Nanobody variants against L-threonylcarbamoyladenylate synthase

Target, L-threonylcarbamoyladenylate synthase: MSDIDRAADAVRDGELVVYPTETVYGLGADALDSDAVGRVFDAKGRDRSKPISLAVPSVPAALQYVRATERERRFMATFLPGPVTVLCRSREPVPGVLTAGRDRVGVRVPDHPIALALCERAETPITATSANVSGRGSVRRLDELDPELREATAATLDGGETPGTESSVVDPTSETIHRRGALADDIETWFETH

Starting nanobody, numbered sequentially along the chain: DVQLVESGGGLVQAGGSLRLSCAASGFTFSTYSMYWGRQAPGKGREWVSGILRFTGSTAYASSVKGRFTISRDNAKNTLYLQMNNLKPEDTALYYCARLLRTPEEALEGGLFHWGQGTQVTVSS

Structure prediction before any mutation:
């Protein structure tokens, strides 16, 4: 059984995993399992009023969990897979604990083969949040992982050192960049020309 | 018709070097992230390296970092993997891959379009 198969089984069992992306290491759990999402909040010490995004292996997979407008679909086709989190209206299986009770959810298709294989093998969207205790720096290598998170996770997938850049968090409908990270200038250009 | 054709594999002694090539056609090469994966006998396919479409940033599995270098030549539609200080553990069939991006591409199945692979055998 490969490391990715073990991590995917852990996700399906409601456990937490650490996985690499093209930005930072992520802390993953079954995004549709309210108890598992609760454990992500607990492990990070994250304020429950702060929503957590979900990761999926493709744009077609994302559309199972969001109601995307035509403009949002064009935005996704341009920037996903990539270091961009797209805010869209959520669909019913997405739990309120993930969205902090809001009607929108952030969606990411990470541009990293380990993260994509994990998302596909888990057969459920996984939480897309940085693998760090809230208020501490993002994790770029597994040897930087906080002991609290290491103890709380069932599996860690080693992708070496990540670049450390944050994803941009974007609402294409309102043309708002909620967090300026990777590709922020390209995104602003896209808004101006579309 | 998307095509990825790997070459440059062979038999090499431990400590030696090889340079793999992947010739790409049937798509706009420069707009896709590209990856190398490998599959040793009796094992699943594992990720080796990637080069990202937006930034050109490179990433490596920890087992090859410092020894392998991914690069691309967009004018030649070619992806490369320079492999130095090869070890017997690097023995595998090496594949290049392109990520599927759009719903139309997803109808072809899977997450990646893979080449046929080129064999690398490292003797001790």
């Amino acid at each position: 059984m490969s490391d990715i198969d073990r991590a995917a089984d852990a996700v399906r069992d409601g456990e937490l995993v650490v996985y690499p992306t093209e930005t930072v290491y992520g802390l993953g759990a079954d995004a549709l399992d309210s108890d598992a999402v609760g454990r992500v909040f607990d492990a990070k010490g994250r304020d429950r009023s702060k929503p957590i995004s979900l990761a999926v292996p493709s744009v077609p997979a994302a559309l199972q969990y969001v109601r995307a407008t035509e403009r949002e679909r064009r935005f996704m086709a341009t920037f996903l897979p990539g270091p961009v989190t797209v805010l869209c209206r959520s669909r019913e299986p997405v739990p309120g604990v993930l969205t902090a009770g809001r009607d929108r959810v952030g969606v990411r298709v990470p541009d990293h083969p380990i993260a994509l294989a994990l998302c596909e093998r888990a057969e459920t969207p996984i939480t897309a949040t940085s693998a760090n205790v809230s208020g501490r720096g993002s994790v770029r290598r597994l040897d930087e992982l906080d002991p609290e998170l290491r103890e709380a996770t069932a599996a860690t997938l080693d992708g070496g050192e990540t670049p450390g850049t944050e994803s941009s968090v974007v609402d294409p409908t309102s043309e708002t960049i909620h967090r300026r990270g990777a590709l922020a200038d390209d995104i602003e250009t896209w808004f101006e020309t579309h | 018709d998307v095509q990825l054709v790997e070459s440059g594999g062979g038999l090499v002694q431990a400590g030696g070097s090889l340079r793999l090539s992947c010739a790409a056609s049937g798509f706009t090469f420069s707009t896709y992230s590209m990856y190398w994966g490998r599959q040793a006998p009796g094992k699943g396919r594992e990720w080796v390296s990637g080069i990202l479409r937006f930034t050109g940033s490179t990433a490596y599995a920890s087992s090859v970092k410092g020894r392998f270098t991914i690069s691309r030549d967009n004018a030649k539609n070619t992806l490369y993997l320079q492999m130095n200080n090869l070890k017997p553990e690097d023995t595998a069939l090496y594949y290049c891959a392109r990520l599927l991006r759009t719903p139309e591409e997803a109808l072809e199945g899977g997450l990646f379009h893979w080449g046929q692979g080129t064999q690398v055998t490292v003797s001790s």

All structures and binding outcomes here are computed predictions, not measurements.

Trial 1. Carrying F54→I, the modelled complex appears less stable than that of the starting design, which remains the current lead. In the binder's CDR2, F54 rests against target F79 and L183, whereas isoleucine reaches only L183. The broad aromatic ring probably spans these two hydrophobic residues better.

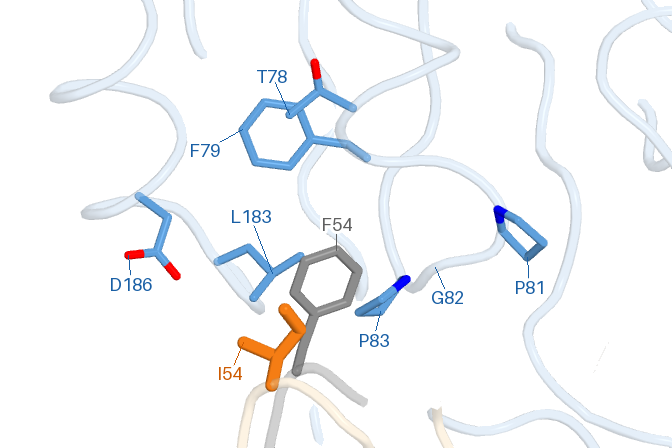
F54→I, with the old side chain gray, the new one orange, and target residues including F79 and L183 blue. Each close-up shows one of several predicted models, with close polar atoms joined by dashes; a bond that most other predictions lack is treated as absent in the text.

Trial 2. The binder with Y35→F + R53→K + P103→L is predicted to be a far weaker hit than the current lead. Without its hydroxyl, CDR1 position 35 loses a hydrogen bond to target D111. In CDR2, R53 bonds to the target backbone at T78, L80 and P81, while lysine keeps only the P81 bond. CDR3 position 103 touches target P60 either way. The lost bonds are likely causes, though their effects cannot be separated.

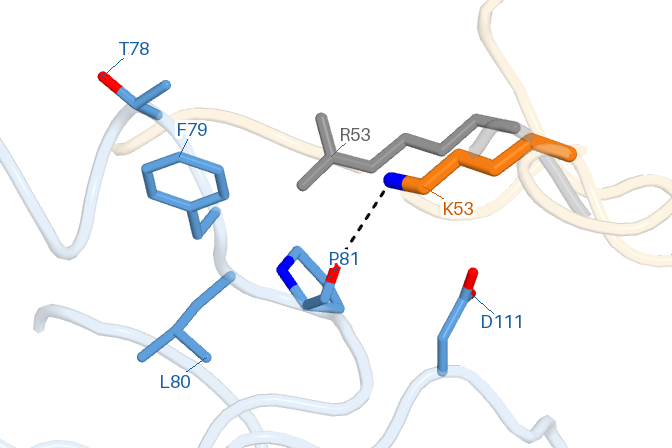
R53→K beside target T78, L80 and P81.

Trial 3. The A106→Y variant is expected to bind the target better, and it becomes the current lead. Alanine in this CDR3 position only grazes target P60, while tyrosine lies against both S58 and P60. The larger side chain seems to cover surface that a methyl group leaves exposed.

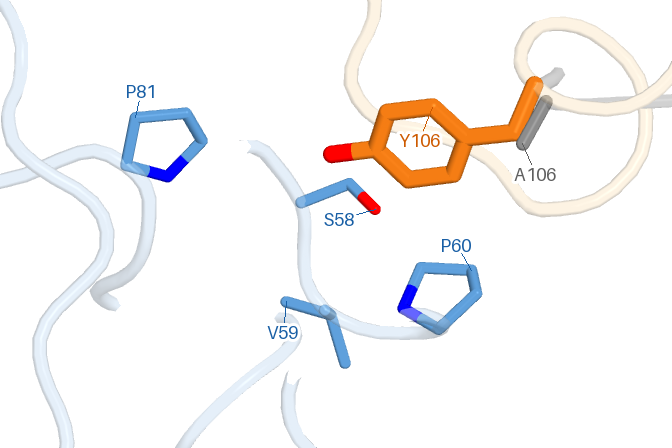
A106→Y beside target S58, V59 and P60.

Trial 4. For L52→N + R53→M, the predicted change in binding is a decrease. CDR2 position 52 trades contact with target E22 for a hydrogen bond to the backbone of target D111. Methionine cannot replace arginine's bonds to the target backbone at T78 and P81, a plausible cost. The binder also shifts, gaining some contacts and losing others, so the cause is uncertain.

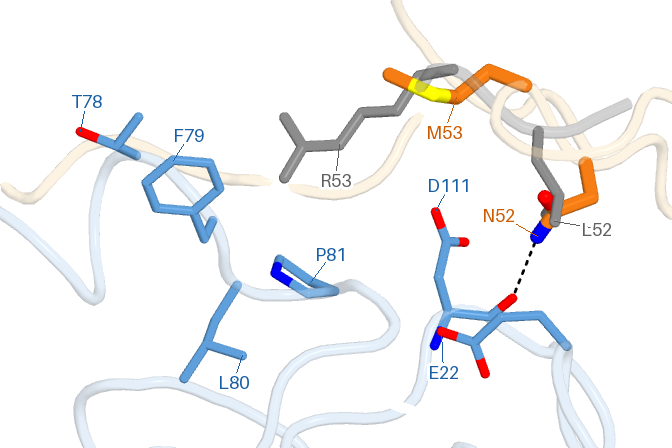
L52→N + R53→M beside target E22, T78, P81 and D111.

Trial 5. Carrying L52→D + L99→I, the nanobody is predicted to be a much weaker binder than the current lead. Aspartate replaces leucine's contact with target E22 with a negative charge near target D111. In CDR3, I99 keeps target P81 and L116 but loses D111. Repulsion between the acids is the likeliest explanation, although neither mutation is tested alone.

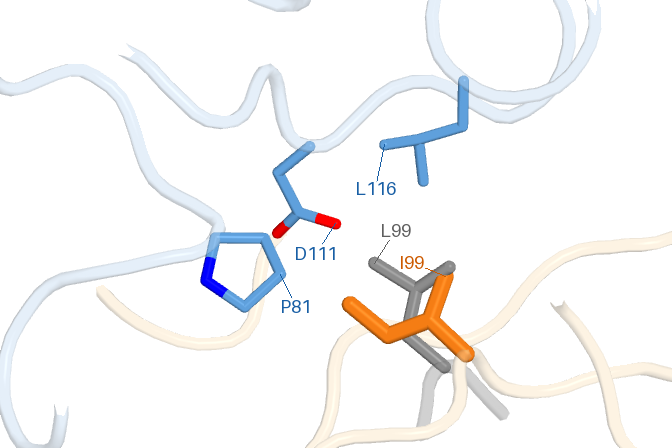
L99→I beside target P81, D111 and L116.

Trial 6. Against the target, L99→T + L111→N makes for a better predicted binder, and both mutations join the current lead. Where L99 meets target P81, D111 and L116, threonine merely brushes the latter two. Binder N111, also in CDR3, gives up leucine's contacts with target P57 and L116 but adds a hydrogen bond to E120, while binder F112 picks up L116. These gains may outweigh the lost packing, but the contacts alone do not settle it.

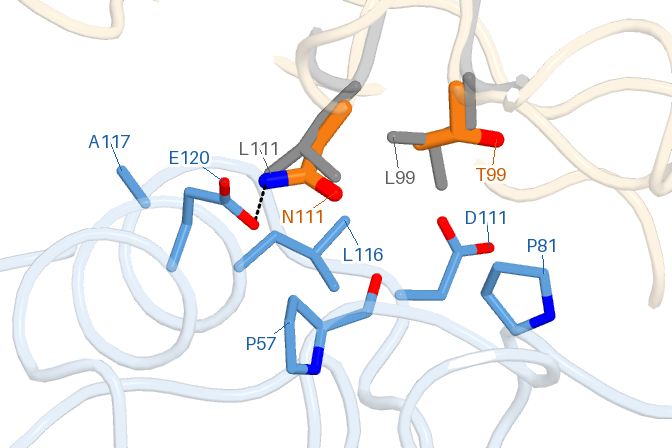
L99→T + L111→N beside target P81, D111, L116 and E120.

Trial 7. Carrying A59→R + Y106→R, the modelled complex appears far less stable than the current lead's. Beforehand, A59 in CDR2 lightly touches target E161, and binder Y106 covers target S58 and P60. The variant cannot be placed reliably on the target, so there are no new contacts to explain the result.

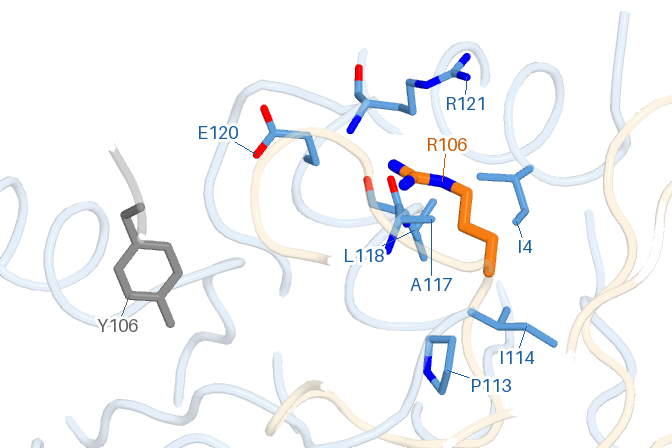
Y106→R overlaid on the earlier design's pose, with target P113, A117, E120 and R121.

Trial 8. The binder with L52→H + F54→M + R101→N is a far weaker predicted hit than the current lead. H52 leaves target E22 for P83 and a hydrogen bond to D111. M54 keeps target F79 and L183 but loses P83, and N101 in CDR3 settles against target A77, which arginine only skims. The binder shifts, and its framework W47 exchanges target H112, I114 and G159 for A117. This rearrangement may cost more than the new bond returns.

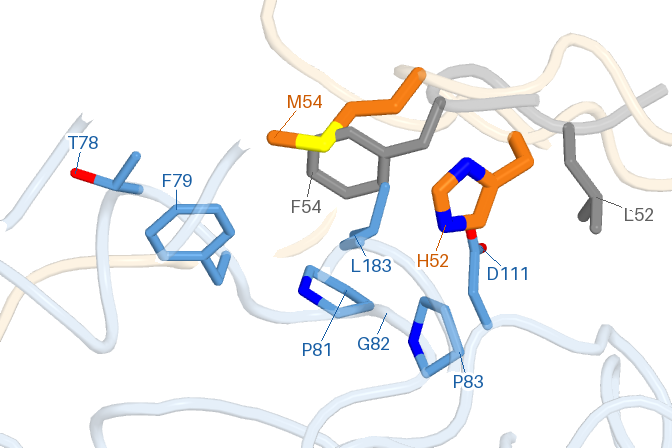
L52→H + F54→M beside target F79, P83, D111 and L183.

Trial 9. The R101→Q + N111→H variant is expected to bind worse than the current lead. Binder position 101 goes from faint contact with target A77, T78 and P81 to faint contact with P81 alone. Binder H111 still touches target E120, but its hydrogen bond goes to the backbone of target P57 instead. Losing the E120 bond may matter for a polar residue here, as may removing a positive charge near an acidic target.

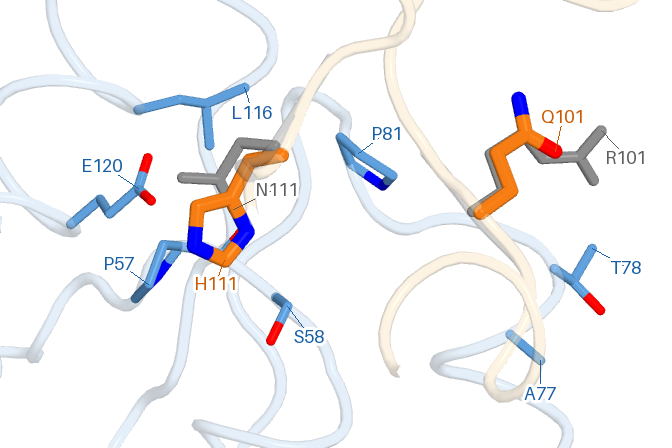
R101→Q + N111→H beside target P57, P81 and E120.

Trial 10. For M34→T + L52→K + Y106→A, the computed change in binding is a large decrease. CDR1 position 34 has no lasting target contact in either form. K52 keeps target E22 and adds D111, without a salt bridge to either. A106 loses target S58, and binder S62 loses its bond to target D158. Given trial 3, removing the tyrosine probably explains part of the drop.

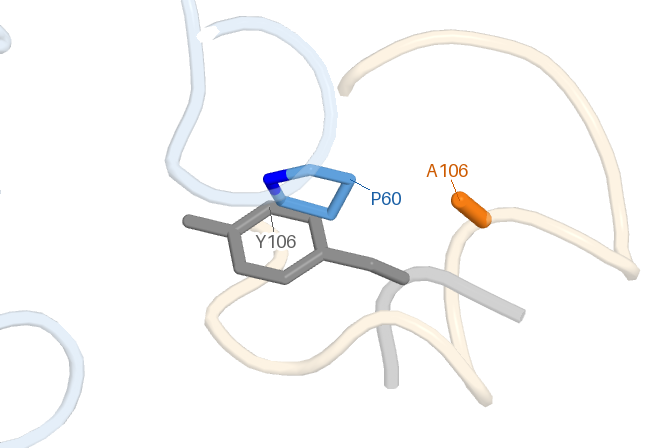
Y106→A beside target P60, with the old binder overlaid on the new pose.

Trial 11. Carrying S33→R + L52→N, the nanobody is predicted to bind much more weakly than the current lead. In the lead, S33 of CDR1 hydrogen-bonds to target D111, and binder L52 touches target E22. No dependable pose emerges for the variant. Arginine may be too bulky for the serine's place despite its attractive charge, but that is conjecture.

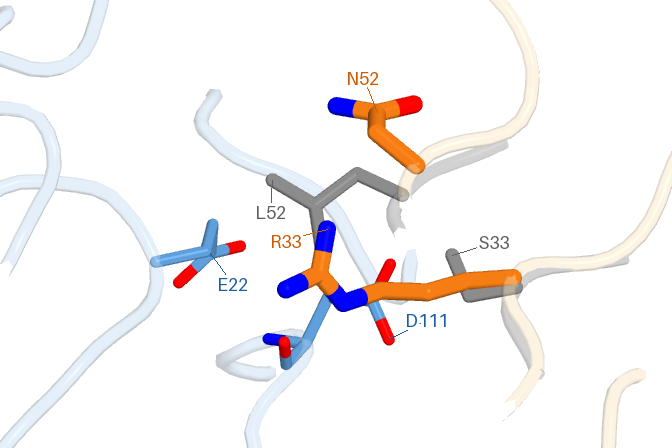
S33→R + L52→N overlaid on the earlier design's pose, with target E22 and D111.

Trial 12. Against the target, Y35→L + Y106→R + F112→L makes for a far worse predicted binder. Three aromatic rings go at once: Y35 from target D111 and P113, Y106 from target S58 and P60, and CDR3's F112 from target P113 and L116. The variant's placement is too uncertain to show which loss matters most.

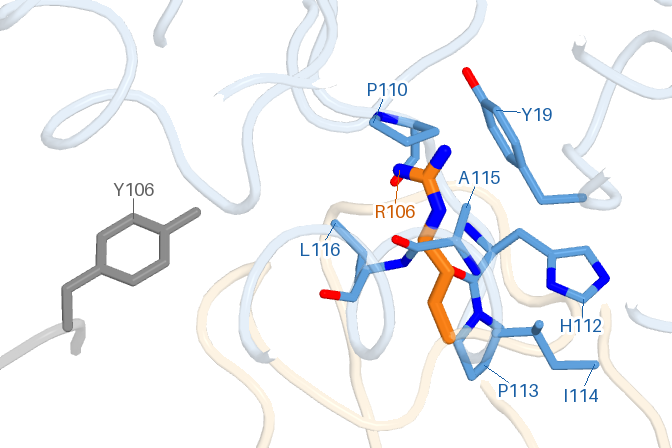
Y106→R overlaid on the earlier design's pose, with target H112, P113, I114 and L116.

Trial 13. Carrying L52→F + E104→A + N111→L, the modelled complex appears far more stable, and all three mutations enter the current lead. F52 keeps target E22 and adds D111 and P163, and binder S57 now meets P163 too. Binder L111 gives up the hydrogen bond to target E120 and lies against A117 and E120 on the target helix. CDR3 position 104 makes no consistent contact, though removing its charge could ease repulsion from the acidic target. The credit cannot be divided from this trial alone.

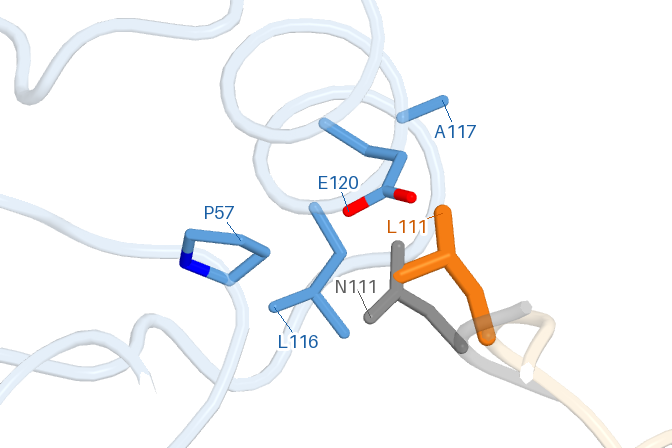
N111→L beside target P57, L116, A117 and E120.

Trial 14. The binder with F52→I is predicted to be a far weaker hit than the current lead. Isoleucine retains target E22 and D111 but misses P163, while binder L111 exchanges target A117 for P57. This single mutation suggests that the ring's reach and shape matter beyond simple hydrophobicity.

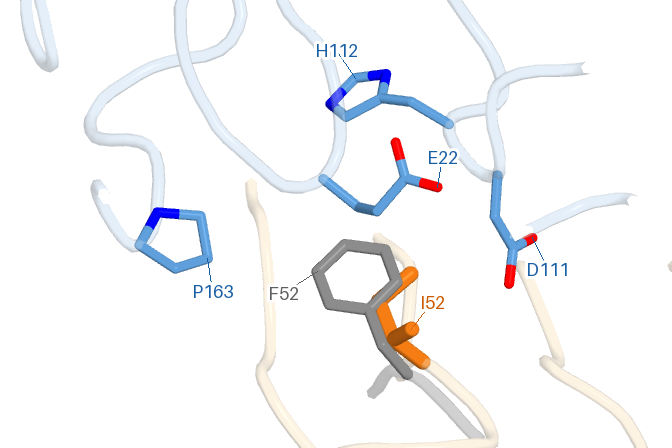
F52→I beside target E22, D111 and P163.

Trial 15. The S33→H variant is expected to bind much worse than the current lead. Histidine presses against target E22 and D111 without making serine's hydrogen bond. Binder W47 also loses target H112, binder F52 loses target D111, and binder R53 loses its bond to target P81. The bigger side chain seems to unsettle the surrounding interface.

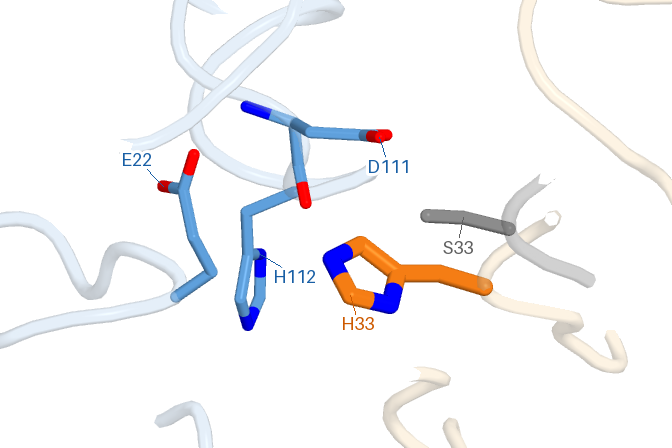
S33→H beside target E22, D111 and H112.

Trial 16. For F52→Q, the predicted change in binding is a decrease. Glutamine touches target E22 and bonds to its backbone, but loses target D111 and P163. The new bond may partly offset the missing ring, which would explain why the drop is smaller than with isoleucine.

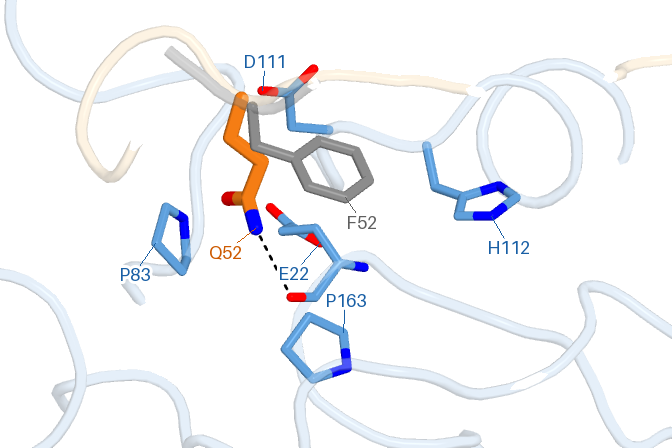
F52→Q beside target E22, D111 and P163.

The best design overall is that of trial 13, predicted to bind far better than the start. It carries L52→F + L99→T + E104→A + A106→Y, with position 111 back at leucine.

Final sequence: DVQLVESGGGLVQAGGSLRLSCAASGFTFSTYSMYWGRQAPGKGREWVSGIFRFTGSTAYASSVKGRFTISRDNAKNTLYLQMNNLKPEDTALYYCARTLRTPAEYLEGGLFHWGQGTQVTVSS

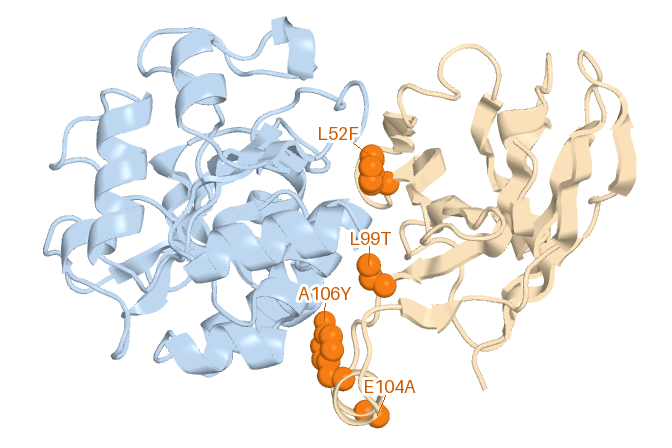
The final complex, with the target pale blue, the binder pale orange, and side chains that differ from the start as orange spheres.

The predictions favor a binder with well-placed hydrogen-bond donors: a small S33 and the hydroxyl of Y35 for target D111, and R53 for the target backbone at T78 and P81. They also favor aromatic rings, with F52 reaching target P163, F54 spanning target F79 and L183, and Y106 covering target S58 and P60. Single mutations support the choices at 33, 52, 54 and 106, while the others rest on combined changes.

Binder L111 and F112 supply nonpolar contact along the target helix from P113 to E120. The framework, never varied here, sets W47 against target H112, P113, I114 and G159, bonds S62 to target D158, and pairs K65 with target E161 in a salt bridge. The predictions disfavor bulk at binder position 33 and loss of the rings at 52, 54 or 106. Less certainly, they also disfavor an acid at 52 and the loss of donors at 35 or 53.